Designing a minibinder for a Thermoprotei zinc/iron-chelating domain-containing protein

Target sequence: MLSILENNEFCKKCGRCCINTEMILTVEDIQRLASLGYRVEDYAEYRDGYLRLRNIDGHCIFYDPASGLCRVYKYRPIGCRLYPIVFYVDFEGVTVDEYCPQSHLITKEDLRKALKLRDRILRGLIKA

Starting binder sequence: QSVKEILRKAIERFKEKGYTEIVSSLEKVLEKISDDSSKKEFISELRKLSMSVRAELIVMAKNKSLSDIFGDGYGKEFAKLILELNQ

Modelled complex:
Amino acid sequence: MLSILENNEFCKKCGRCCINTEMILTVEDIQRLASLGYRVEDYAEYRDGYLRLRNIDGHCIFYDPASGLCRVYKYRPIGCRLYPIVFYVDFEGVTVDEYCPQSHLITKEDLRKALKLRDRILRGLIKA
Amino acid sequence: QSVKEILRKAIERFKEKGYTEIVSSLEKVLEKISDDSSKKEFISELRKLSMSVRAELIVMAKNKSLSDIFGDGYGKEFAKLILELNQ
């Protein structure tokens, strides 16, 4: 599974991408989290046309503000693994979210890798 | 073959495989449709199911797990209906 900033110690302590998350969940994400025993009701909500990660108190349900860590870091949804690379709403391209303090580390090669996942993400979208 | 007959077969197969929560949910849909119900009416009832059950059915339809569960033509017909739900 592609992970752009996974090995970064700053990223593990940052948590910005977990604040008021808008990450869309795919079929593969649901299957991966189900292998850990999570049900969709545990972590998701239907919002703005897609199944997405749910927030509690302004952050992702999986984010632990006390530790600053994601409880499911190794099993993160595809959107979280690609962040700060995000797809446009029509999924016809990608951009870099400058909200991430490390957005400047994203290379053209990273963008190409993310685009290769476009069809896989589209096939996995849950809209009902 | 009516949507009600497709649903009855789906419930039977899910029972055989032990999908208790899906079975319970689909039985409620079965109570609400008739032998002459349209696909649209059936899909409308499916939308009233819990988010978890709807998502699980869509996952199964998209990853071809329904073929493994059913092993017959009813599985394909049911999968088509579930995929329409996700339209």
């Amino acid at each position: 599974m592609l992970s752009i900033l996974e090995n970064n110690e700053f990223c593990k302590k940052c948590g910005r991408c977990c604040i008021n998350t808008e990450m869309i969940l795919t079929v593969e994400d649901i299957q991966r989290l189900a292998s850990l025993g999570y049900r969709v009701e545990d972590y998701a909500e239907y919002r703005d046309g897609y199944l997405r990660l749910r927030n509690i108190d302004g952050h992702c349900i999986f984010y632990d503000p006390a530790s600053g860590l994601c409880r499911v870091y190794k099993y993160r949804p595809i959107g979280c693994r690609l962040y700060p690379i995000v797809f446009y709403v029509d999924f016809e391209g990608v951009t870099v979210d400058e909200y991430c303090p490390q957005s400047h580390l994203i290379t053209k090669e990273d963008l190409r890798k993310a685009l290769k996942l476009r069809d896989r993400i589209l096939r996995g979208l849950i809209k009902a | 073959q009516s949507v009600k007959e497709i649903l009855r077969k789906a419930i039977e197969r899910f029972k055989e495989k032990g999908y208790t929560e899906i079975v319970s949910s689909l039985e409620k849909v079965l109570e609400k449709i008739s032998d002459d119900s349209s696909k649209k009416e059936f899909i409308s009832e499916l939308r009233k199911l819990s988010m978890s059950v709807r998502a699980e059915l869509i996952v199964m339809a998209k990853n071809k797990s329904l073929s493994d569960i059913f092993g017959d033509g009813y599985g394909k017909e049911f999968a088509k209906l579930i995929l329409e739900l996700n339209q």

Every structure and binding effect described here is predicted by computation rather than measured.

Does changing the binder with A55L and K62R weaken or strengthen predicted binding?

Result: It weakens it greatly. In the starting design, the first lead, both positions lie in helix 4. Ala55 rests against target Val40, while Lys62 touches target Val27 and hydrogen-bonds to the backbone of Arg123 and Leu125. The variant cannot be placed reliably on the target. Both side chains grow, so crowding is plausible, but either could be responsible.

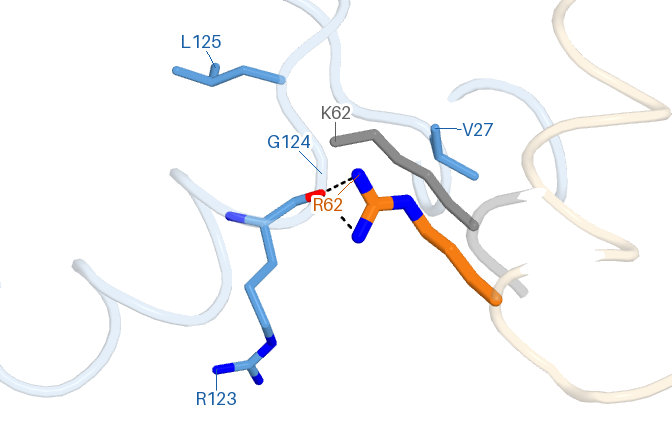
K62R near target Val27, Arg123 and Leu125, with the old side chain gray, the new one orange and target residues blue. Here and below, any dashes link polar atoms that lie close in one sampled model; only those that persist from model to model count as bonds in the text.

Do I58L and L85F give better predicted affinity than the current lead has?

Result: No, poorer affinity. Ile58 in helix 4 meets target Ile126, and Leu85 in helix 6 meets target Ala128. The replacements stay hydrophobic, yet the binding arrangement becomes uncertain, suggesting that shape matters too.

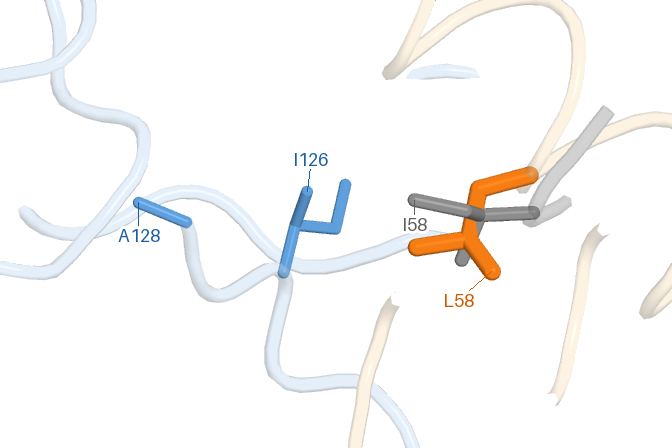
I58L beside target Ile126 and Ala128.

Do R8E, E21K, S52V and R54K leave predicted binding unchanged?

Result: No, binding goes up, and this variant becomes the lead. The binder shifts on the target. In helix 4, Ser52 touched target Glu41 and hydrogen-bonded to Arg39, whereas Val52 lies against Val40 and Glu41, plausibly a good setting for a small hydrophobic group. Lys54 bonds to the backbone of target Lys127, where Arg54 bonded to that of Ala128. Position 21 in helix 2 gives up its salt bridge to target Arg39 and only grazes Glu41, and position 8 in helix 1 makes no lasting contact either way.

The binder's Met51 also leaves target Val40, Glu41 and Ala44 and gains Ile126 and Lys127, while its Tyr19 picks up target Arg39. No single change can claim the gain.

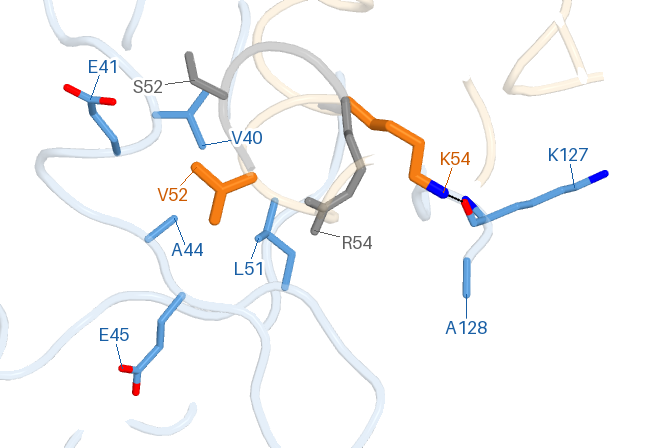
S52V and R54K with target Val40, Glu41, Lys127 and Ala128.

Do A55R and E56I weaken or strengthen modelled binding?

Result: They weaken it sharply, and no dependable complex emerges. In the lead, Ala55 touches target Val40, and its helix neighbor Glu56 lies along target Arg39 and Val40, hydrogen-bonding to the Val40 backbone. Arginine puts bulk and charge beside a hydrophobic residue, and an isoleucine side chain cannot hydrogen-bond. Either may hurt.

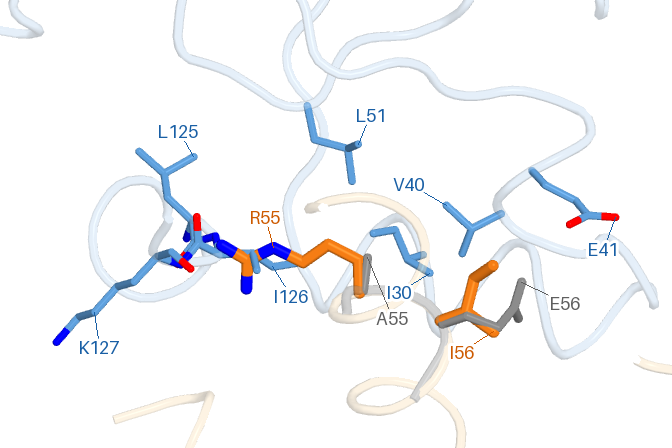
A55R and E56I laid onto the earlier design's pose, near target Ile30, Val40 and Ile126.

Do V52A and K62P improve on the current lead's predicted affinity?

Result: No, affinity is much poorer, and the binder's placement is unclear. Val52 covered target Val40 and Glu41, and Lys62 lay against target Val27 and Gln31. Alanine offers less surface, while proline this far into helix 4 probably disrupts its backbone hydrogen bonds.

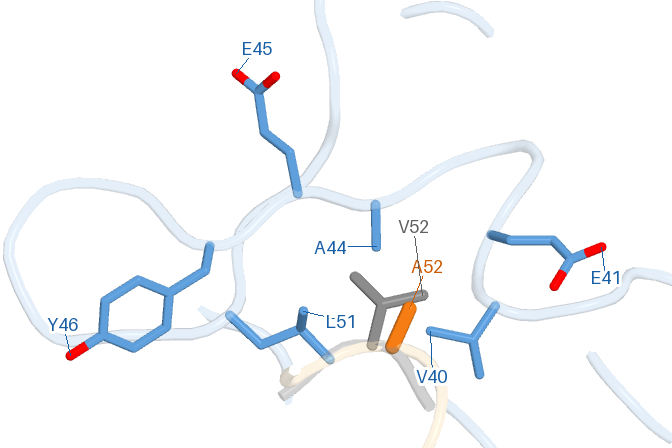
V52A beside target Val40, Glu41 and Tyr46.

Do R47E and E56D leave computed binding unchanged?

Result: No, binding goes down. Position 47 in helix 3 has no persistent target contact with either residue. Asp56 keeps the contact and backbone bond with target Val40, but loses Arg39 and brings its negative charge near target Glu41. The binder's Lys54 also loses its bond to target Lys127. Shorter reach and charge repulsion are likely costs, though R47E may contribute.

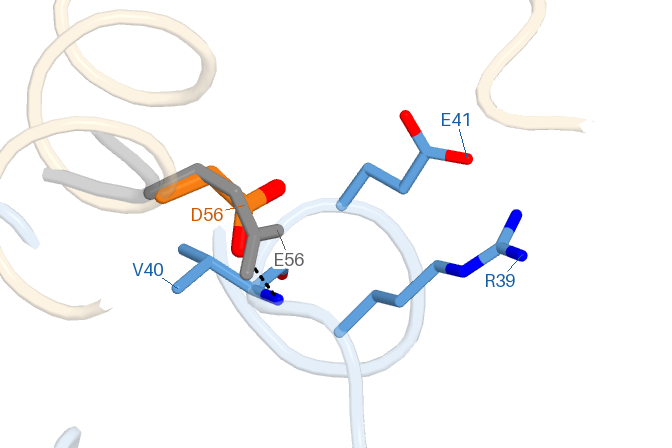
E56D with target Arg39, Val40 and Glu41.

Does M51A weaken or strengthen predicted binding?

Result: Neither; it holds about steady, and the lead keeps methionine. Met51, at the start of helix 4, touches target Tyr46, Ile126, Lys127 and Ala128, while alanine reaches only Tyr46. The long side chain's extra contacts apparently add little.

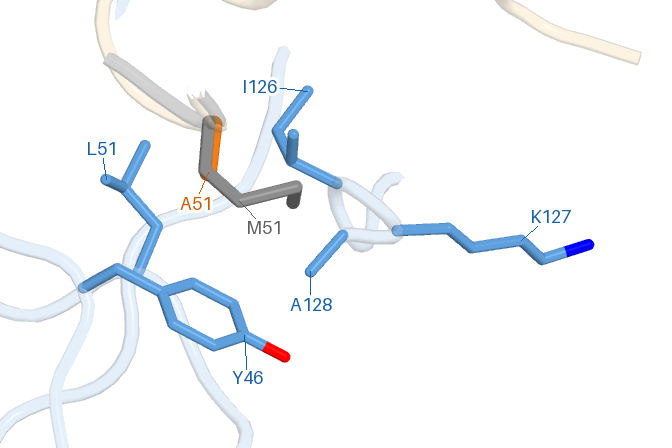
M51A near target Tyr46, Ile126, Lys127 and Ala128.

Does M51P give better predicted affinity than the current lead has?

Result: Yes, better affinity, and proline is carried forward. Pro51 retains target Tyr46 and Ala128 and lets go of Ile126 and Lys127. Proline is well suited to the first turn of a helix, and its ring can sit closely against an aromatic side chain. Since alanine brings no gain, rigidity or ring shape probably matters more than smallness alone.

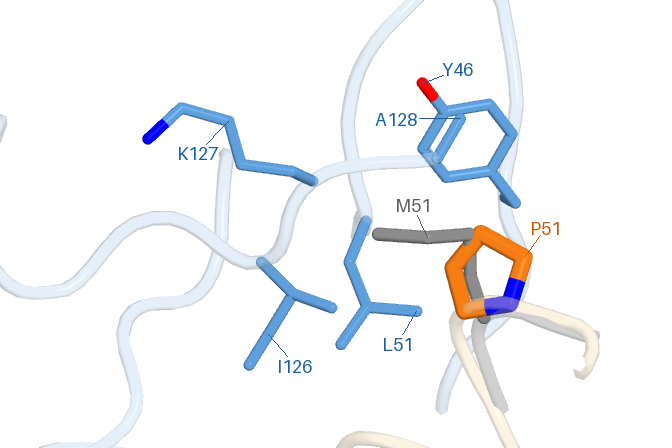
M51P near target Tyr46, Ile126 and Ala128.

Do Y19N, V52S, E56I and K62M leave modelled binding unchanged?

Result: No, binding falls steeply, and the binder settles in a different position. Loop residue 19 trades contact with target Arg39 for a hydrogen bond to Glu41. Ser52 leaves target Val40 and Glu41 to bond with the Tyr46 backbone. Ile56 touches target Val40 and Glu41, without the Arg39 contact or the backbone bond, and Met62 keeps target Val27 but loses Gln31.

The binder's Pro51, Lys54 and Ala55 also lose target Ala128, Lys127 and Ile126, respectively. The new hydrogen bonds seem a poor exchange for that hold on the target's C-terminal end.

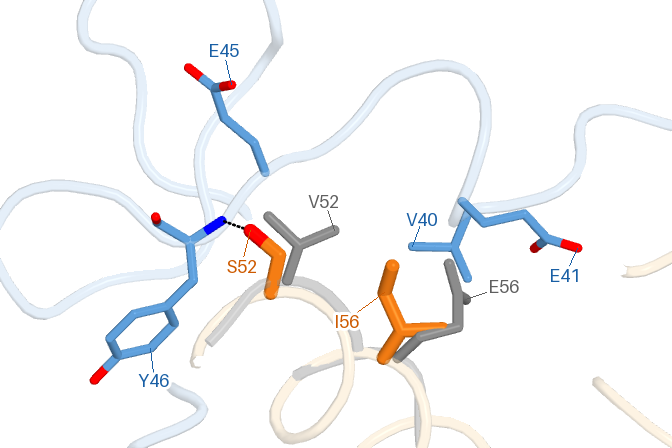
V52S and E56I near target Val40, Glu41 and Tyr46, with the old binder laid onto the new pose.

Do K17R, A55M, E56S and N63Q weaken or strengthen predicted binding?

Result: They weaken it greatly, leaving no trustworthy structure of the complex. In the lead, Lys17 in helix 1 brushes target Arg39, Ala55 sits against target Ile126, and Asn63 in helix 4 hydrogen-bonds to target Gln31. Methionine may be too large at 55, and serine too short to replace Glu56, but the four effects cannot be separated.

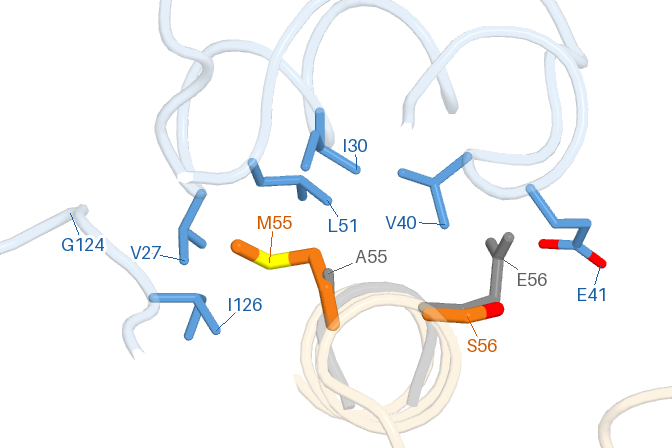
A55M and E56S with target Ile30, Val40 and Ile126.

Do Y19K and V52S give better computed affinity than the current lead has?

Result: No, far poorer affinity, with no reliable placement. Lysine replaces the ring that rested on target Arg39 with a charge that could repel it. Serine removes hydrophobic cover from target Val40 and Glu41. The starting design does form a complex with Ser52, though in a different pose, so context probably matters.

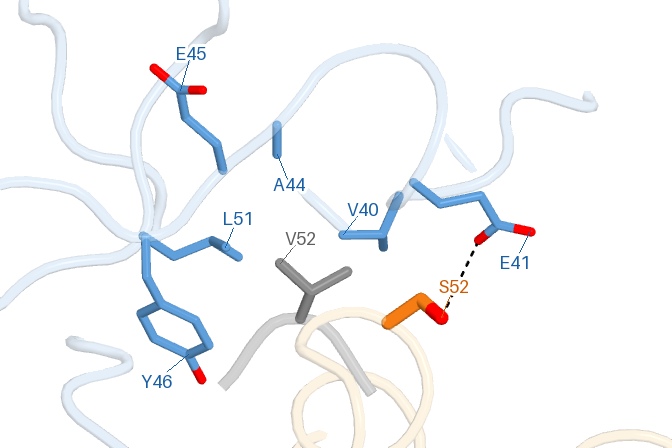
V52S beside target Val40, Glu41 and Glu45.

Do K17D and K54A leave predicted binding unchanged?

Result: No, binding goes down. Asp17 only skims target Arg39, as lysine did, despite its complementary charge. Ala54 loses the hydrogen bond to the target's Lys127 backbone and makes no lasting contact in its place, which is the likelier cause.

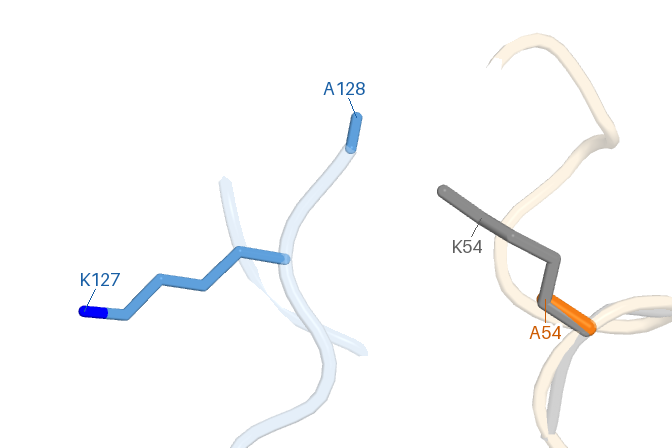
K54A beside target Lys127 and Ala128.

Do Y19L and P51H weaken or strengthen modelled binding?

Result: They weaken it. Leu19 hardly reaches target Arg39, and the backbone of the binder's Gly18 loses its hydrogen bond to that arginine. His51 keeps target Tyr46 and Ala128 and adds Ile126. The added contact evidently does not offset the changes, which remove both the flat tyrosine ring and proline's rigidity.

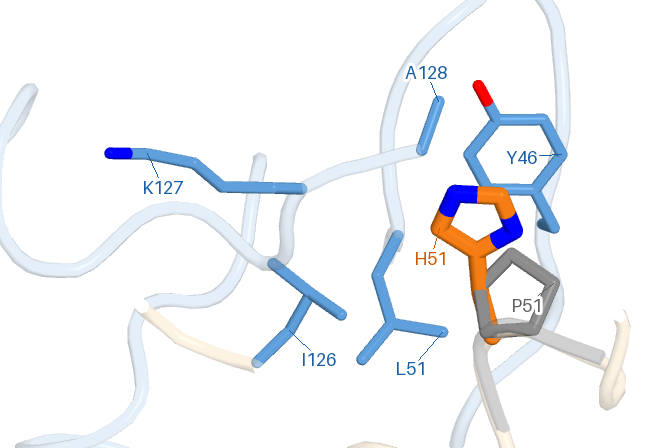
P51H with target Tyr46, Ile126 and Ala128.

Do K17E, A55Q, E56Y and N63Q improve on the current lead's predicted affinity?

Result: No, affinity is much poorer, and the complex is too uncertain to read contacts from. Gln55 is large and polar for a spot against target Ile126, and Tyr56 puts a bulky ring where glutamate bonded to the target's Val40 backbone. The longer Gln63 might also disturb the bond to target Gln31, while position 17 had little contact to lose.

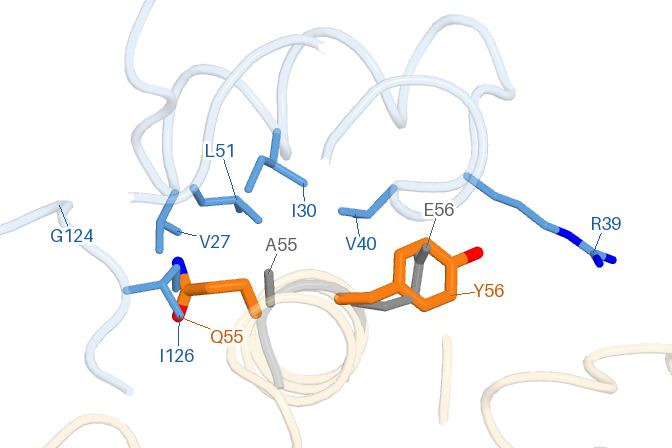
E56Y and A55Q laid onto the earlier design's pose, near target Arg39, Val40 and Ile126.

Do K54S and E56Q leave computed binding unchanged?

Result: No, binding drops sharply, and the binder has no well-defined position. Both of the original side chains hydrogen-bond to the target backbone, Lys54 at Lys127 and Glu56 at Val40. Serine probably cannot reach, and glutamine keeps glutamate's length but lacks its charge beside target Arg39. Two anchors may be loosened at once.

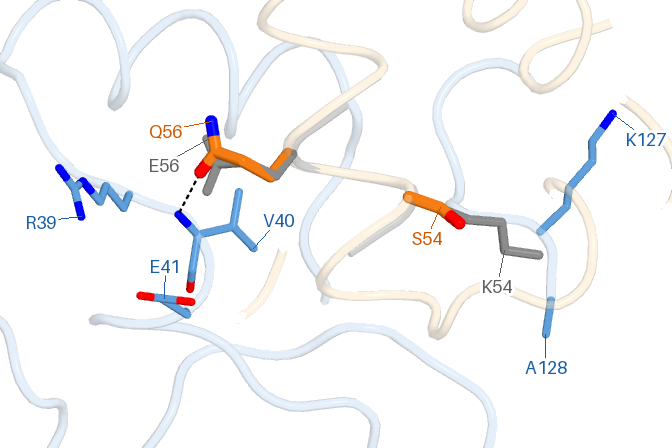
E56Q and K54S with target Arg39, Val40 and Lys127.

Do K62L and K76E weaken or strengthen predicted binding?

Result: They strengthen it, and both enter the lead. Lys62 touched target Val27 and Gln31, whereas Leu62 touches only Gln31. Position 76 in helix 6 has no regular target contact before or after. Leucine may supply a helix-friendly, uncharged surface, but the contacts alone do not explain the gain, and K76E could share in it.

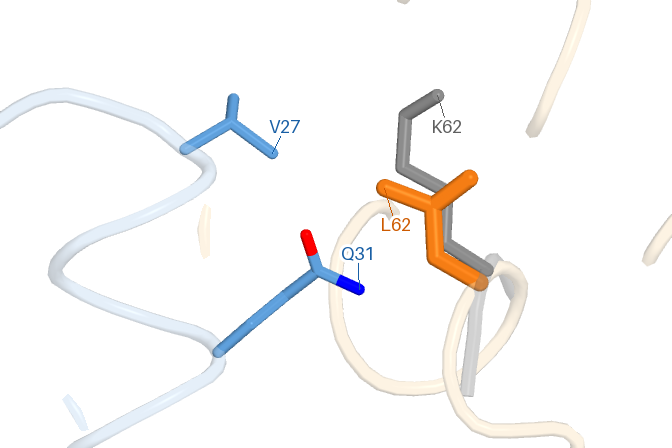
K62L beside target Val27 and Gln31.

Do S50D and S65E give better predicted affinity than the current lead has?

Result: Yes, better affinity, and both are kept. Neither position 50, in the loop before helix 4, nor position 65, in helix 5, makes a lasting target contact with either residue, so the contacts offer no explanation. Aspartate might cap the start of helix 4, or the added negative charge might act at a distance.

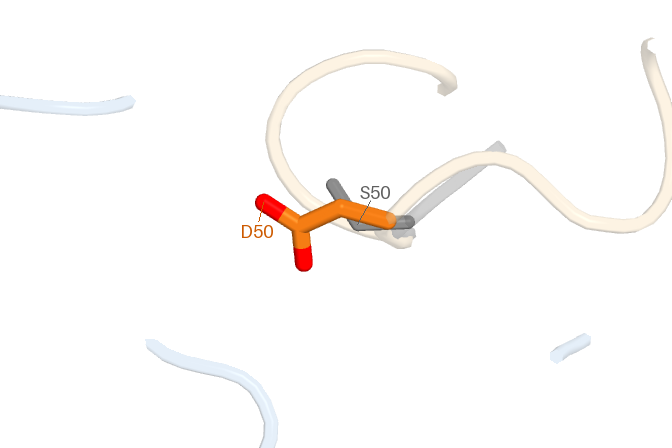
S50D, with no target residue close enough to be drawn.

This variant is the best overall. It carries R8E, E21K, S50D, M51P, S52V, R54K, K62L, S65E and K76E, has a confidently modelled interface, and is predicted to bind far better than the starting design.

Final binder sequence: QSVKEILEKAIERFKEKGYTKIVSSLEKVLEKISDDSSKKEFISELRKLDPVVKAELIVMALNKELSDIFGDGYGEEFAKLILELNQ

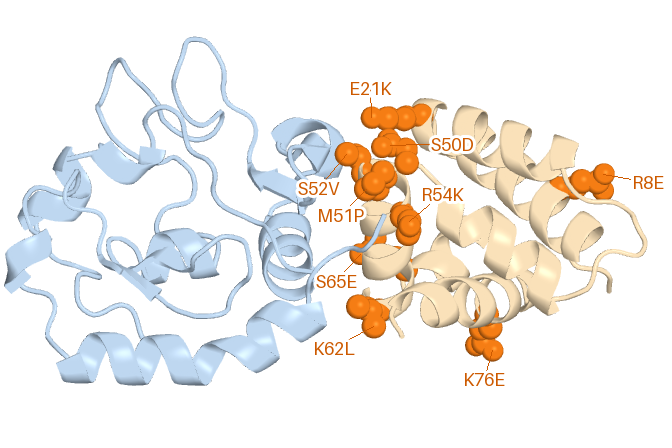
The final complex, with the target pale blue, the binder pale orange and side chains that differ from the start as orange spheres.

The predictions favor a binder that lays helix 4 across the target with compact side chains at the center: rigid Pro51 against target Tyr46 and Ala128, hydrophobic Val52 against Val40, Glu41 and Glu45, and small Ala55 against Ile126. Two long, charged side chains hold the target's backbone, Lys54 at Lys127 and Glu56 at Val40. Target Arg39 is met by the binder's Glu56 and aromatic Tyr19. Farther along the helix, Val59 covers target Ile30 and Gln31, Leu62 rests on Gln31, and Asn63 hydrogen-bonds to it.

The predictions disfavor enlarging Ala55, shrinking Val52 or Lys54, replacing Glu56 or Tyr19, and putting proline deep in helix 4. Each of these is tested only alongside other changes, so they are patterns rather than isolated effects. At position 51, where changes are tested alone, the computed preference is for a residue that seems to suit the local shape and backbone over one that touches more of the target.